Redesigning a minibinder for a protein-tyrosine-phosphatase, one variant at a time

The target is a protein-tyrosine-phosphatase from Albugo, possibly a single domain of the full protein.

Target sequence: MDTIQRISPAALANSLRPLLEKQLSNAHTNGREDCLYSDLSVIDVREDDYDENGHIRSAINLPSGDYFQDDEQVNELVQHYKNKKMVVFHCTFSQVRGPFCAQRFASRMDVMLQEQEARPEVRVLAGGFKSFQAVQTVLSIFLNPLPFVAYTIV

Starting binder, 69 residues: SSSERERAEYREMLNIMDEIEELVYGNDVSEELKERTLRRLSNLLRHRKSAEEARRLLEEVRREVEREQ

Predicted structure:
């Protein structure tokens, strides 16, 4: 009810796998198009760490301090993402900023989408980027190595 | 200038929160400390506390983490 459900790193990676495989197999597709047309959006609410410490590939960086501070800001996000099947929020550890932003988004979604039957499922990535990065390392070593994490190159 | 100063203050508060999170959730500390820290950090964010308030919390958390080491 007031608690946003969590998604595990492994489950998120499995959900992202088809999108990432399509991107890698289609040299003509740019990353922007894949984000716009996927049913799943991953929103990373970290400030500087998205660029400095790496990020989940295809994740959109919406720093919590810039995008989740008042209802008008969050209303614009709800309008943008209203037709997604799932929106996943996270920060470094998903303890404070990730859940805060997810809750604000869900609250505004309840207000703005009262007449829309299909609404995004809202999730928080359990353990945040740190847990996902750790799972990605294990998956890359022992399973099918896919580049779920990207680092910004100078 | 006033708006830019307010953004800088808030960004500093958020950066201090990151420091507190790393100190607690990035280390092997008690569940009690993790839960207490969660409540304190949530309070900082929900009530938009100052960077000075966050810095005081950081010092308190440092001592609490040290006591568990």
């Amino acid at each position: 009810m007031d608690t946003i459900q969590r998604i595990s790193p492994a489950a998120l990676a499995n959900s992202l796998r088809p999108l990432l495989e399509k991107q890698l197999s289609n040299a003509h597709t740019n990353g922007r198009e894949d984000c716009l047309y996927s049913d799943l959006s991953v929103i990373d609410v970290r400030e500087d760490d998205y660029d400095e410490n790496g990020h989940i590939r295809s994740a959109i960086n919406l720093p919590s301090g810039d995008y989740f501070q008042d209802d008008e800001q969050v209303n614009e996000l709800v309008q943008h993402y209203k037709n997604k099947k799932m929106v996943v929020f996270h920060c470094t550890f998903s303890q404070v900023r990730g859940p805060f932003c997810a809750q604000r988004f869900a609250s505004r979604m309840d207000v703005m989408l009262q007449e829309q039957e299909a609404r995004p499922e809202v999730r928080v990535l359990a353990g945040g980027f740190k847990s996902f990065q750790a799972v990605q390392t294990v998956l890359s070593i022992f399973l099918n190595p896919l580049p779920f994490v990207a680092y910004t190159i100078v | 200038s006033s708006s830019e100063r307010e953004r800088a203050e808030y960004r500093e508060m958020l950066n201090i929160m990151d420091e507190i999170e790393e100190l607690v959730y990035g280390n092997d500390v008690s569940e009690e400390l993790k839960e207490r820290t969660l409540r304190r950090l949530s309070n900082l964010l929900r009530h938009r506390k100052s960077a000075e308030e966050a810095r005081r919390l950081l010092e308190e958390v440092r001592r609490e983490v040290e006591r568990e080491q």

Everything below is computed, not measured: the structures are predicted, and each effect comes from comparing a structure prediction model's interface scores between designs.

The first variant changes glutamate 21 to aspartate, in helix 1 of the binder. Glu21 lies against the target's Phe93. The substitution is expected to weaken the complex with the target by a large margin, so the starting design remains the incumbent. The model can no longer place residue 21 with confidence, so there are no new contacts to read. Aspartate keeps the negative charge but is one carbon shorter, and that lost reach is the likely problem.

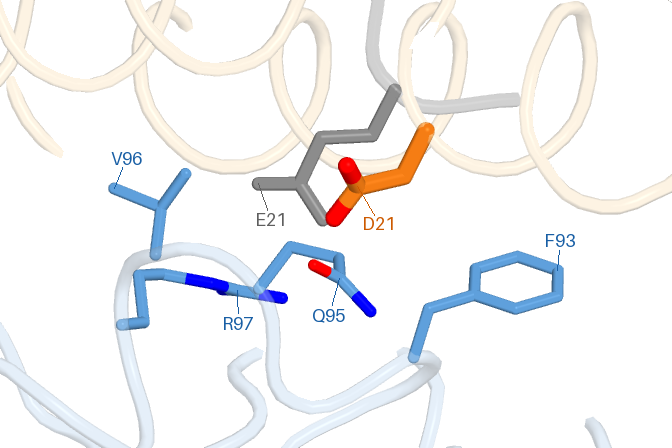
Glutamate 21 to aspartate, with the old side chain in gray, the new one in orange and the target's Phe93, Gln95, Val96 and Arg97 in blue. Here and below, any dashes link polar atoms that lie close in one sampled model; the description keeps to bonds found in a majority of the models.

Next comes aspartate 18 to glycine, also in helix 1. Asp18 forms a salt bridge with the target's Arg97, but it also sits close to the target's Asp49, which carries the same negative charge. Following this substitution, the modelled complex shows much improved binding, and the glycine variant becomes the incumbent. Gly18 only grazes Arg97, while the binder's Arg7 now rests on Gln69 and Leu14 reaches Ser64 and Arg97. Relief from the repulsion at Asp49 probably outweighs the lost salt bridge.

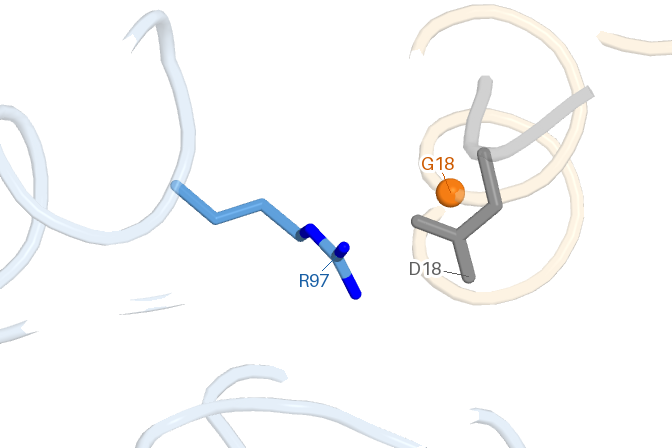
Aspartate 18 to glycine, beside the target's Arg97.

The next variant pairs tyrosine 10 to histidine with arginine 48 to methionine. Tyr10, in helix 1, covers the target's Gly65 and Gln69. Arg48, in a loop, uses its side chain to hydrogen-bond to the backbone of Gln69. In the model, the pair renders the binder less sticky toward the target, so the incumbent stays. His10 hydrogen-bonds to Gln69 and still leans on it, but it loses Gly65, and Met48 has only a faint contact with Gln69. Arg7 and Leu14 also lose the contacts they had gained with glycine 18. Histidine's smaller ring may cover less of the surface, though the pair can't show which change matters more.

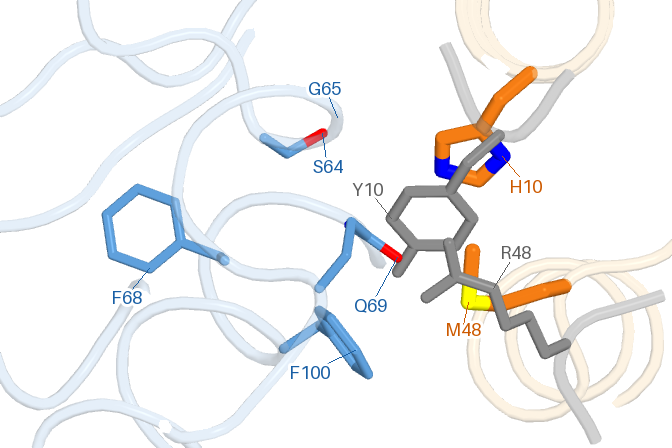
Tyrosine 10 to histidine and arginine 48 to methionine, with the target's Ser64, Gly65, Phe68, Gln69 and Phe100.

Glutamate 22 to arginine reverses a charge in helix 1, where Glu22 rests against the target's Phe93. Computed for this variant: essentially unaltered binding to the target, and the incumbent is kept. Arg22 gives up Phe93 and forms a salt bridge with the target's Glu52 instead. One contact seems to have been traded for another of similar worth.

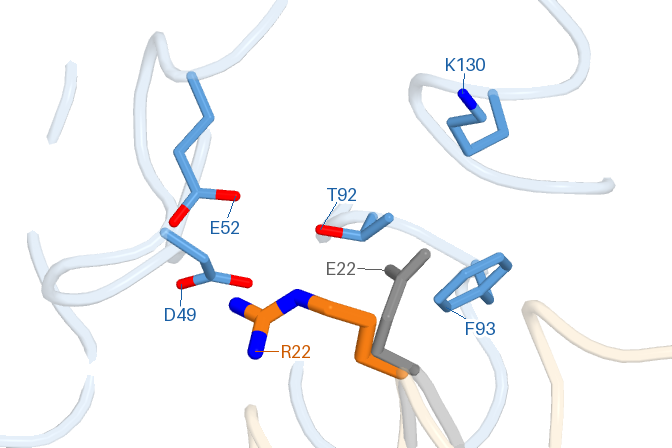
Glutamate 22 to arginine, with the target's Asp49, Glu52, Thr92, Phe93 and Lys130.

Glycine 26 to threonine and leucine 38 to aspartate are tried together. Gly26, in helix 1, lightly brushes the target's Phe93, and Leu38, in helix 2, has slight contact with Gln95 and Val96. For this variant, we'd expect binding to be weaker than the incumbent's, and it is not carried forward. Yet on paper the contacts grow: Thr26 settles against Phe93 and Asp38 against Val96. A charged aspartate is a poor partner for a greasy valine, which may explain the drop, but the threonine can't be ruled out.

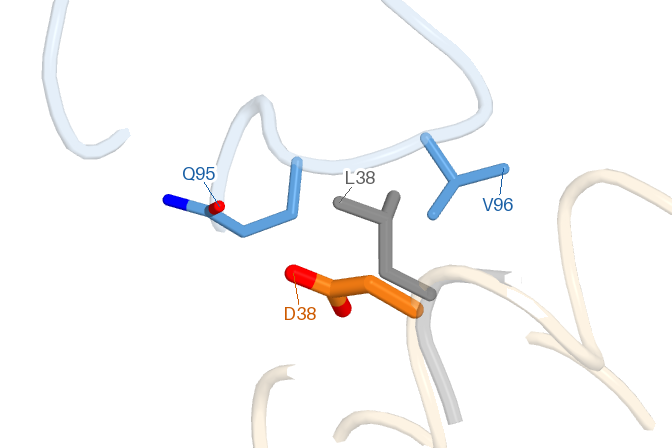
Leucine 38 to aspartate, with the target's Gln95 and Val96.

Arginine 48 to proline is combined with arginine 62 to lysine. Arg48 makes its side-chain hydrogen bond to the backbone of Gln69, while Arg62, in helix 3, has no lasting contact with the target. With these substitutions, the predicted affinity of the binder for the target falls, and the incumbent holds. Pro48 touches nothing steadily, and neither does Lys62. Elsewhere, Glu21 picks up Val96 as Met17 lets go of it. Proline's rigid ring also restricts the loop's backbone, which may contribute, but the two edits aren't separated here.

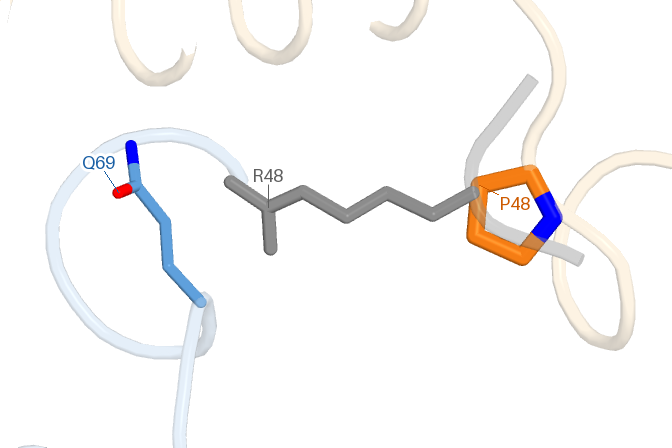
Arginine 48 to proline, beside the target's Gln69.

Arginine 11 to leucine removes a positive charge from helix 1. In the incumbent, Arg11 forms a salt bridge with the target's Asp66. This substitution is expected to weaken the complex with the target severely, so arginine stays. Leu11 has no reliably predicted position at the interface. Leucine can't pair with an acid, and losing that charge attraction is the likeliest cause.

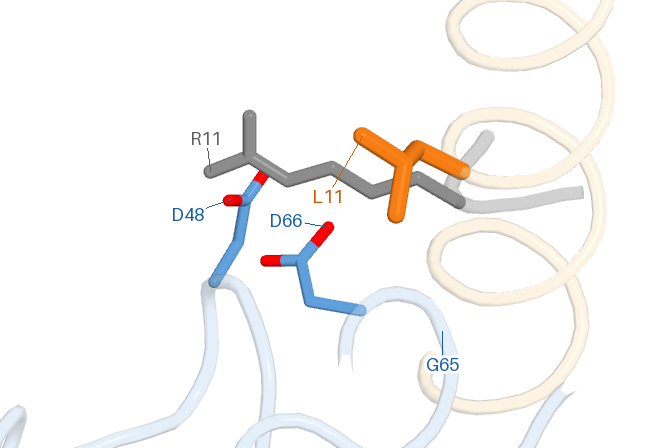
Arginine 11 to leucine, with the target's Asp48, Gly65 and Asp66.

Position 10 returns in a variant that joins tyrosine 10 to serine with leucine 45 to methionine. Tyr10 still covers Gly65 and Gln69, and Leu45, in helix 2, sits on the target's Phe100. Following the two substitutions, the modelled complex shows impaired binding, and the incumbent is unchanged. Ser10 keeps only a trace of contact with Gly65, whereas Met45 reaches Val96, Arg97 and Phe100. Arg7 loses Gln69 and Leu14 loses Ser64. Since methionine gains contacts, the more likely culprit is tiny serine standing in for a large aromatic ring, though the pair leaves that unproven.

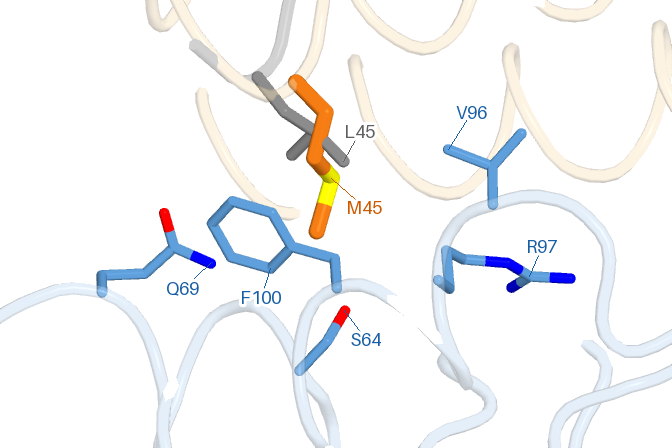
Leucine 45 to methionine, with the target's Ser64, Gln69, Val96, Arg97 and Phe100.

Glutamate 21 to glycine strips the side chain away altogether. In the incumbent, Glu21 lies along the target's Arg97 and forms a salt bridge with it. In the model, the substitution renders the binder far less sticky toward the target, and glutamate is retained. Again, residue 21 can't be placed confidently. Glycine offers neither charge nor reach, and since aspartate, which has the charge, also fared badly here, both properties seem to count.

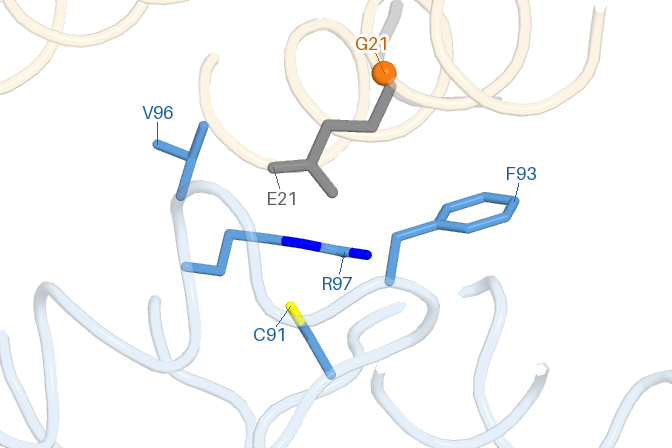
Glutamate 21 to glycine, with the target's Cys91, Phe93, Val96 and Arg97.

Asparagine 15 to arginine is paired with serine 42 to asparagine. Asn15, in helix 1, lies against the target's Glu47 and Asp48 and hydrogen-bonds to both the backbone and the side chain of Asp48. Ser42, in helix 2, makes no steady contact. Computed for this pair: tighter binding to the target, so both substitutions are carried forward in a new incumbent. Arg15 now forms a salt bridge with Asp48, Asn42 just reaches Val96, and Met17 loses its hold on Val96. A positive charge suits this acidic patch, which probably helps, although asparagine 42 may share the credit.

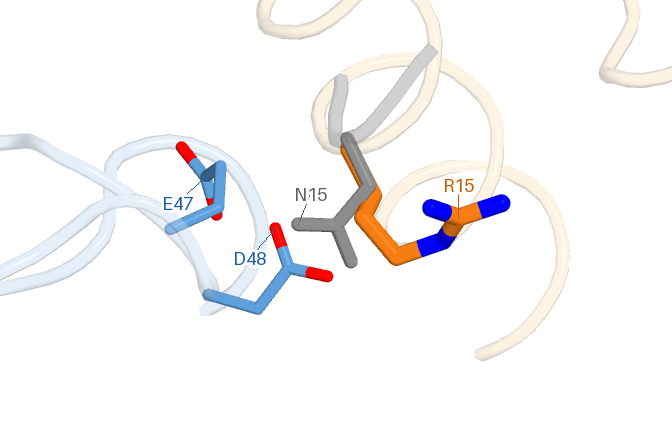
Asparagine 15 to arginine, with the target's Glu47 and Asp48.

The new Arg15 is then changed to histidine, together with arginine 46 to phenylalanine in helix 2. Arg15 holds Asp48 by its salt bridge, while Arg46 has no steady target contact. For this variant, we'd expect binding to be weaker than the incumbent's, so both arginines stay. His15 still touches Asp48 and hydrogen-bonds to it, Phe46 covers Phe100, and Met17 regains Val96. Histidine is mostly uncharged at neutral pH, so its pull on Asp48 is probably weaker, but phenylalanine 46 could also be to blame.

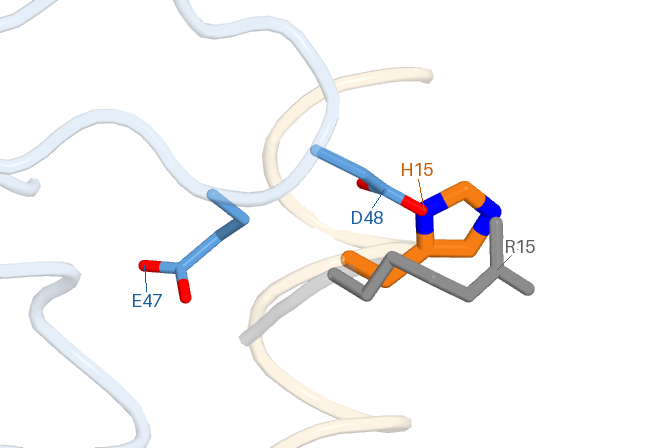
Arginine 15 to histidine, with the target's Glu47 and Asp48.

Arginine 48 to leucine tests the loop position alone. Arg48 contributes its side-chain hydrogen bond to the backbone of Gln69. With leucine there, the predicted affinity of the binder for the target stays about where it was, and the incumbent is kept. Leu48 makes no steady contact, but Tyr10 now hydrogen-bonds to the backbone of Phe68, and Arg46 lies against Phe100. Those gains may offset the missing hydrogen bond.

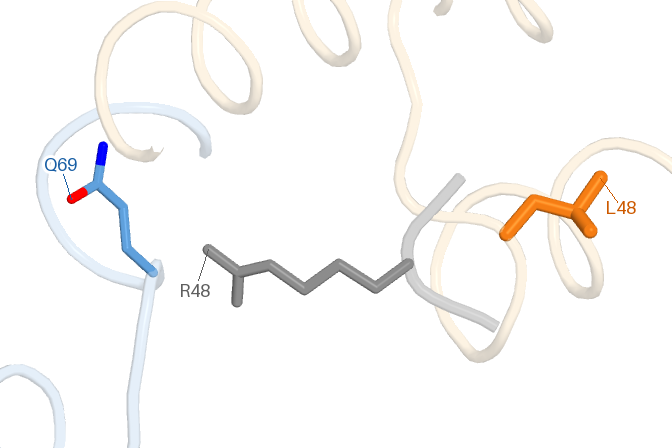
Arginine 48 to leucine, beside the target's Gln69.

Arginine 7 to methionine and tyrosine 25 to phenylalanine come next, both in helix 1. Arg7 hydrogen-bonds to Gln69 through its own backbone and rests its side chain on the same residue. Tyr25 lies against the target's Phe93 and Gln95. The pair is expected to leave the complex with the target nearly unchanged, so the incumbent stands. Met7 and Phe25 reproduce the contacts of the residues they replace. Phenylalanine lacks only tyrosine's hydroxyl, so the aromatic ring is probably what matters at position 25.

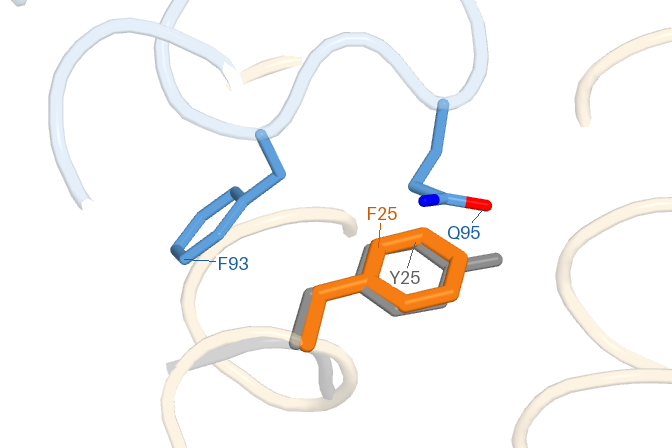
Tyrosine 25 to phenylalanine, with the target's Phe93 and Gln95.

Arginine 7 to methionine appears again, this time with tyrosine 10 to lysine. Arg7 holds Gln69 as before, and Tyr10 covers Gly65 and Gln69. Following these substitutions, the modelled complex shows badly impaired binding, and the incumbent remains. Neither new residue has a dependable predicted position. Methionine 7 came at little cost alongside phenylalanine 25, so suspicion falls on lysine 10, which swaps an aromatic ring for a flexible charged chain. A harmful combination of the two remains possible.

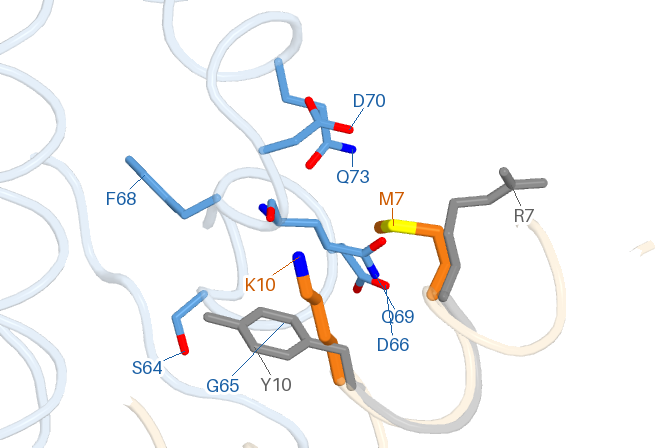
Arginine 7 to methionine and tyrosine 10 to lysine, laid onto the earlier design's pose, with the target's Ser64, Gly65, Asp66, Phe68, Gln69, Asp70 and Gln73.

Glycine 18 to leucine is combined with glutamate 59 to aspartate. Gly18 makes only light contact with the target's Asp49 and Arg97, and Glu59, in helix 3, has no steady contact. In the model, the pair renders the binder much less sticky toward the target, so glycine 18 is kept. Leu18 presses against Asp49, and Arg48 hydrogen-bonds to Gln69. In exchange, Arg7 loses its backbone hydrogen bond to Gln69, Arg11 its packing against Asp66, and Leu14 its contact with Glu47. Leucine is bulky and greasy beside a charged aspartate, a likely source of trouble, though aspartate 59 was changed too.

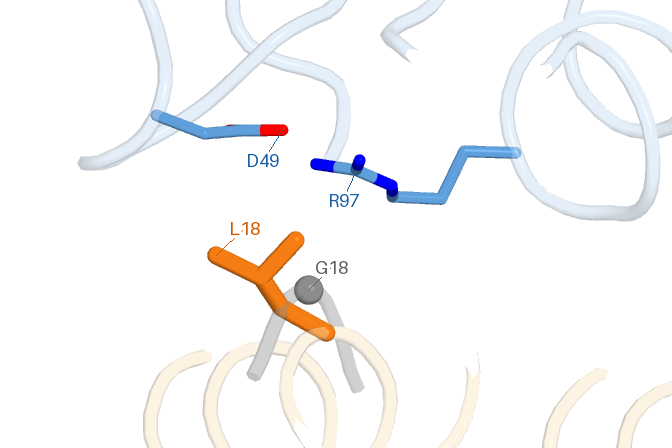
Glycine 18 to leucine, with the target's Asp49 and Arg97.

Tyrosine 25 to phenylalanine is also tried with leucine 38 to valine. Tyr25 lies against Phe93 and Gln95, while Leu38 has slight contact with Gln95 and Val96. Computed for this pair: about the same binding to the target, and the incumbent is retained. Phe25 keeps both of tyrosine's contacts, and Val38 sits on Val96. Both replacements are still hydrophobic, which probably explains why so little changes.

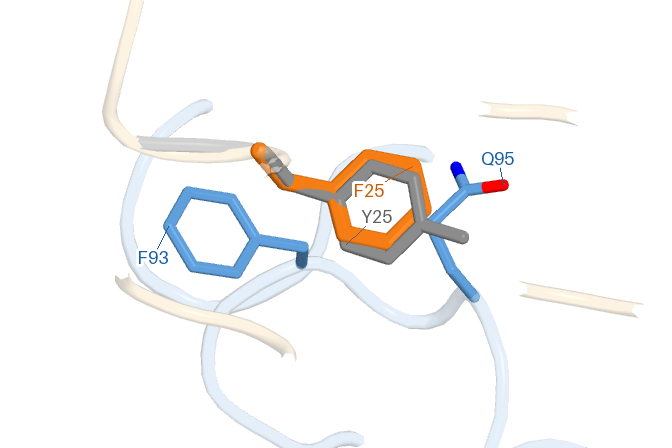
Tyrosine 25 to phenylalanine, with the target's Phe93 and Gln95.

The best design overall therefore carries glycine 18, arginine 15 and asparagine 42, and is predicted to bind far better than the starting design.

Final sequence: SSSERERAEYREMLRIMGEIEELVYGNDVSEELKERTLRRLNNLLRHRKSAEEARRLLEEVRREVEREQ

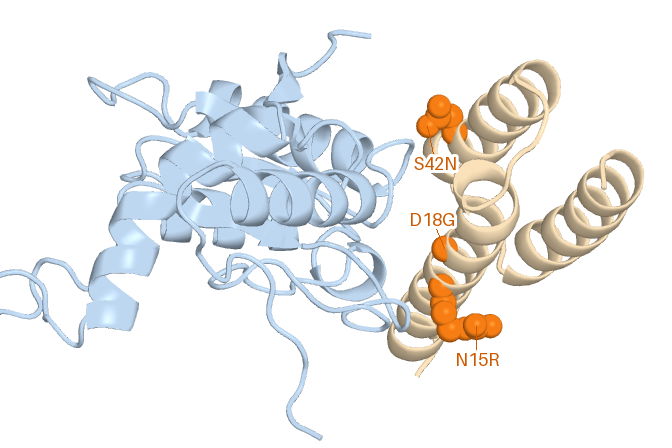
The whole final complex, with the target in pale blue, the binder in pale orange and the side chains that differ from the start as orange spheres.

What the predictions favor for this target is a first helix with charges matched residue by residue. Position 21 wants a full-length glutamate for Arg97, since both shorter replacements, each tested alone, are strongly disfavored. Position 11 wants a positive charge for Asp66, and leucine is a poor substitute. Position 15 appears to suit arginine, facing Asp48, better than asparagine or histidine, though each comparison included a second edit. Position 18, near Asp49, favors glycine: removing the aspartate helped on its own, and leucine did badly in a pair.

Position 10 seems to need tyrosine's broad aromatic ring over Gly65 and Gln69. Histidine, serine and lysine all came out behind it, always with a companion edit. Position 25 needs an aromatic residue against Phe93 and Gln95, and phenylalanine appears to serve as well as tyrosine. In helix 2, Leu41 and Leu45 give Val96 and Phe100 greasy partners. Position 38 seems to accept valine, while aspartate is suspect.

Other positions are more forgiving. Position 22 takes either glutamate or arginine, position 48 tolerates leucine but perhaps not proline, and position 7 can probably be methionine if tyrosine 10 stays. The things to avoid are a negative charge beside Asp49, a shortened side chain at 21 and the loss of the positive charge at 11. A longer list of contacts is no guarantee either: several variants gained some and were still predicted to bind less well.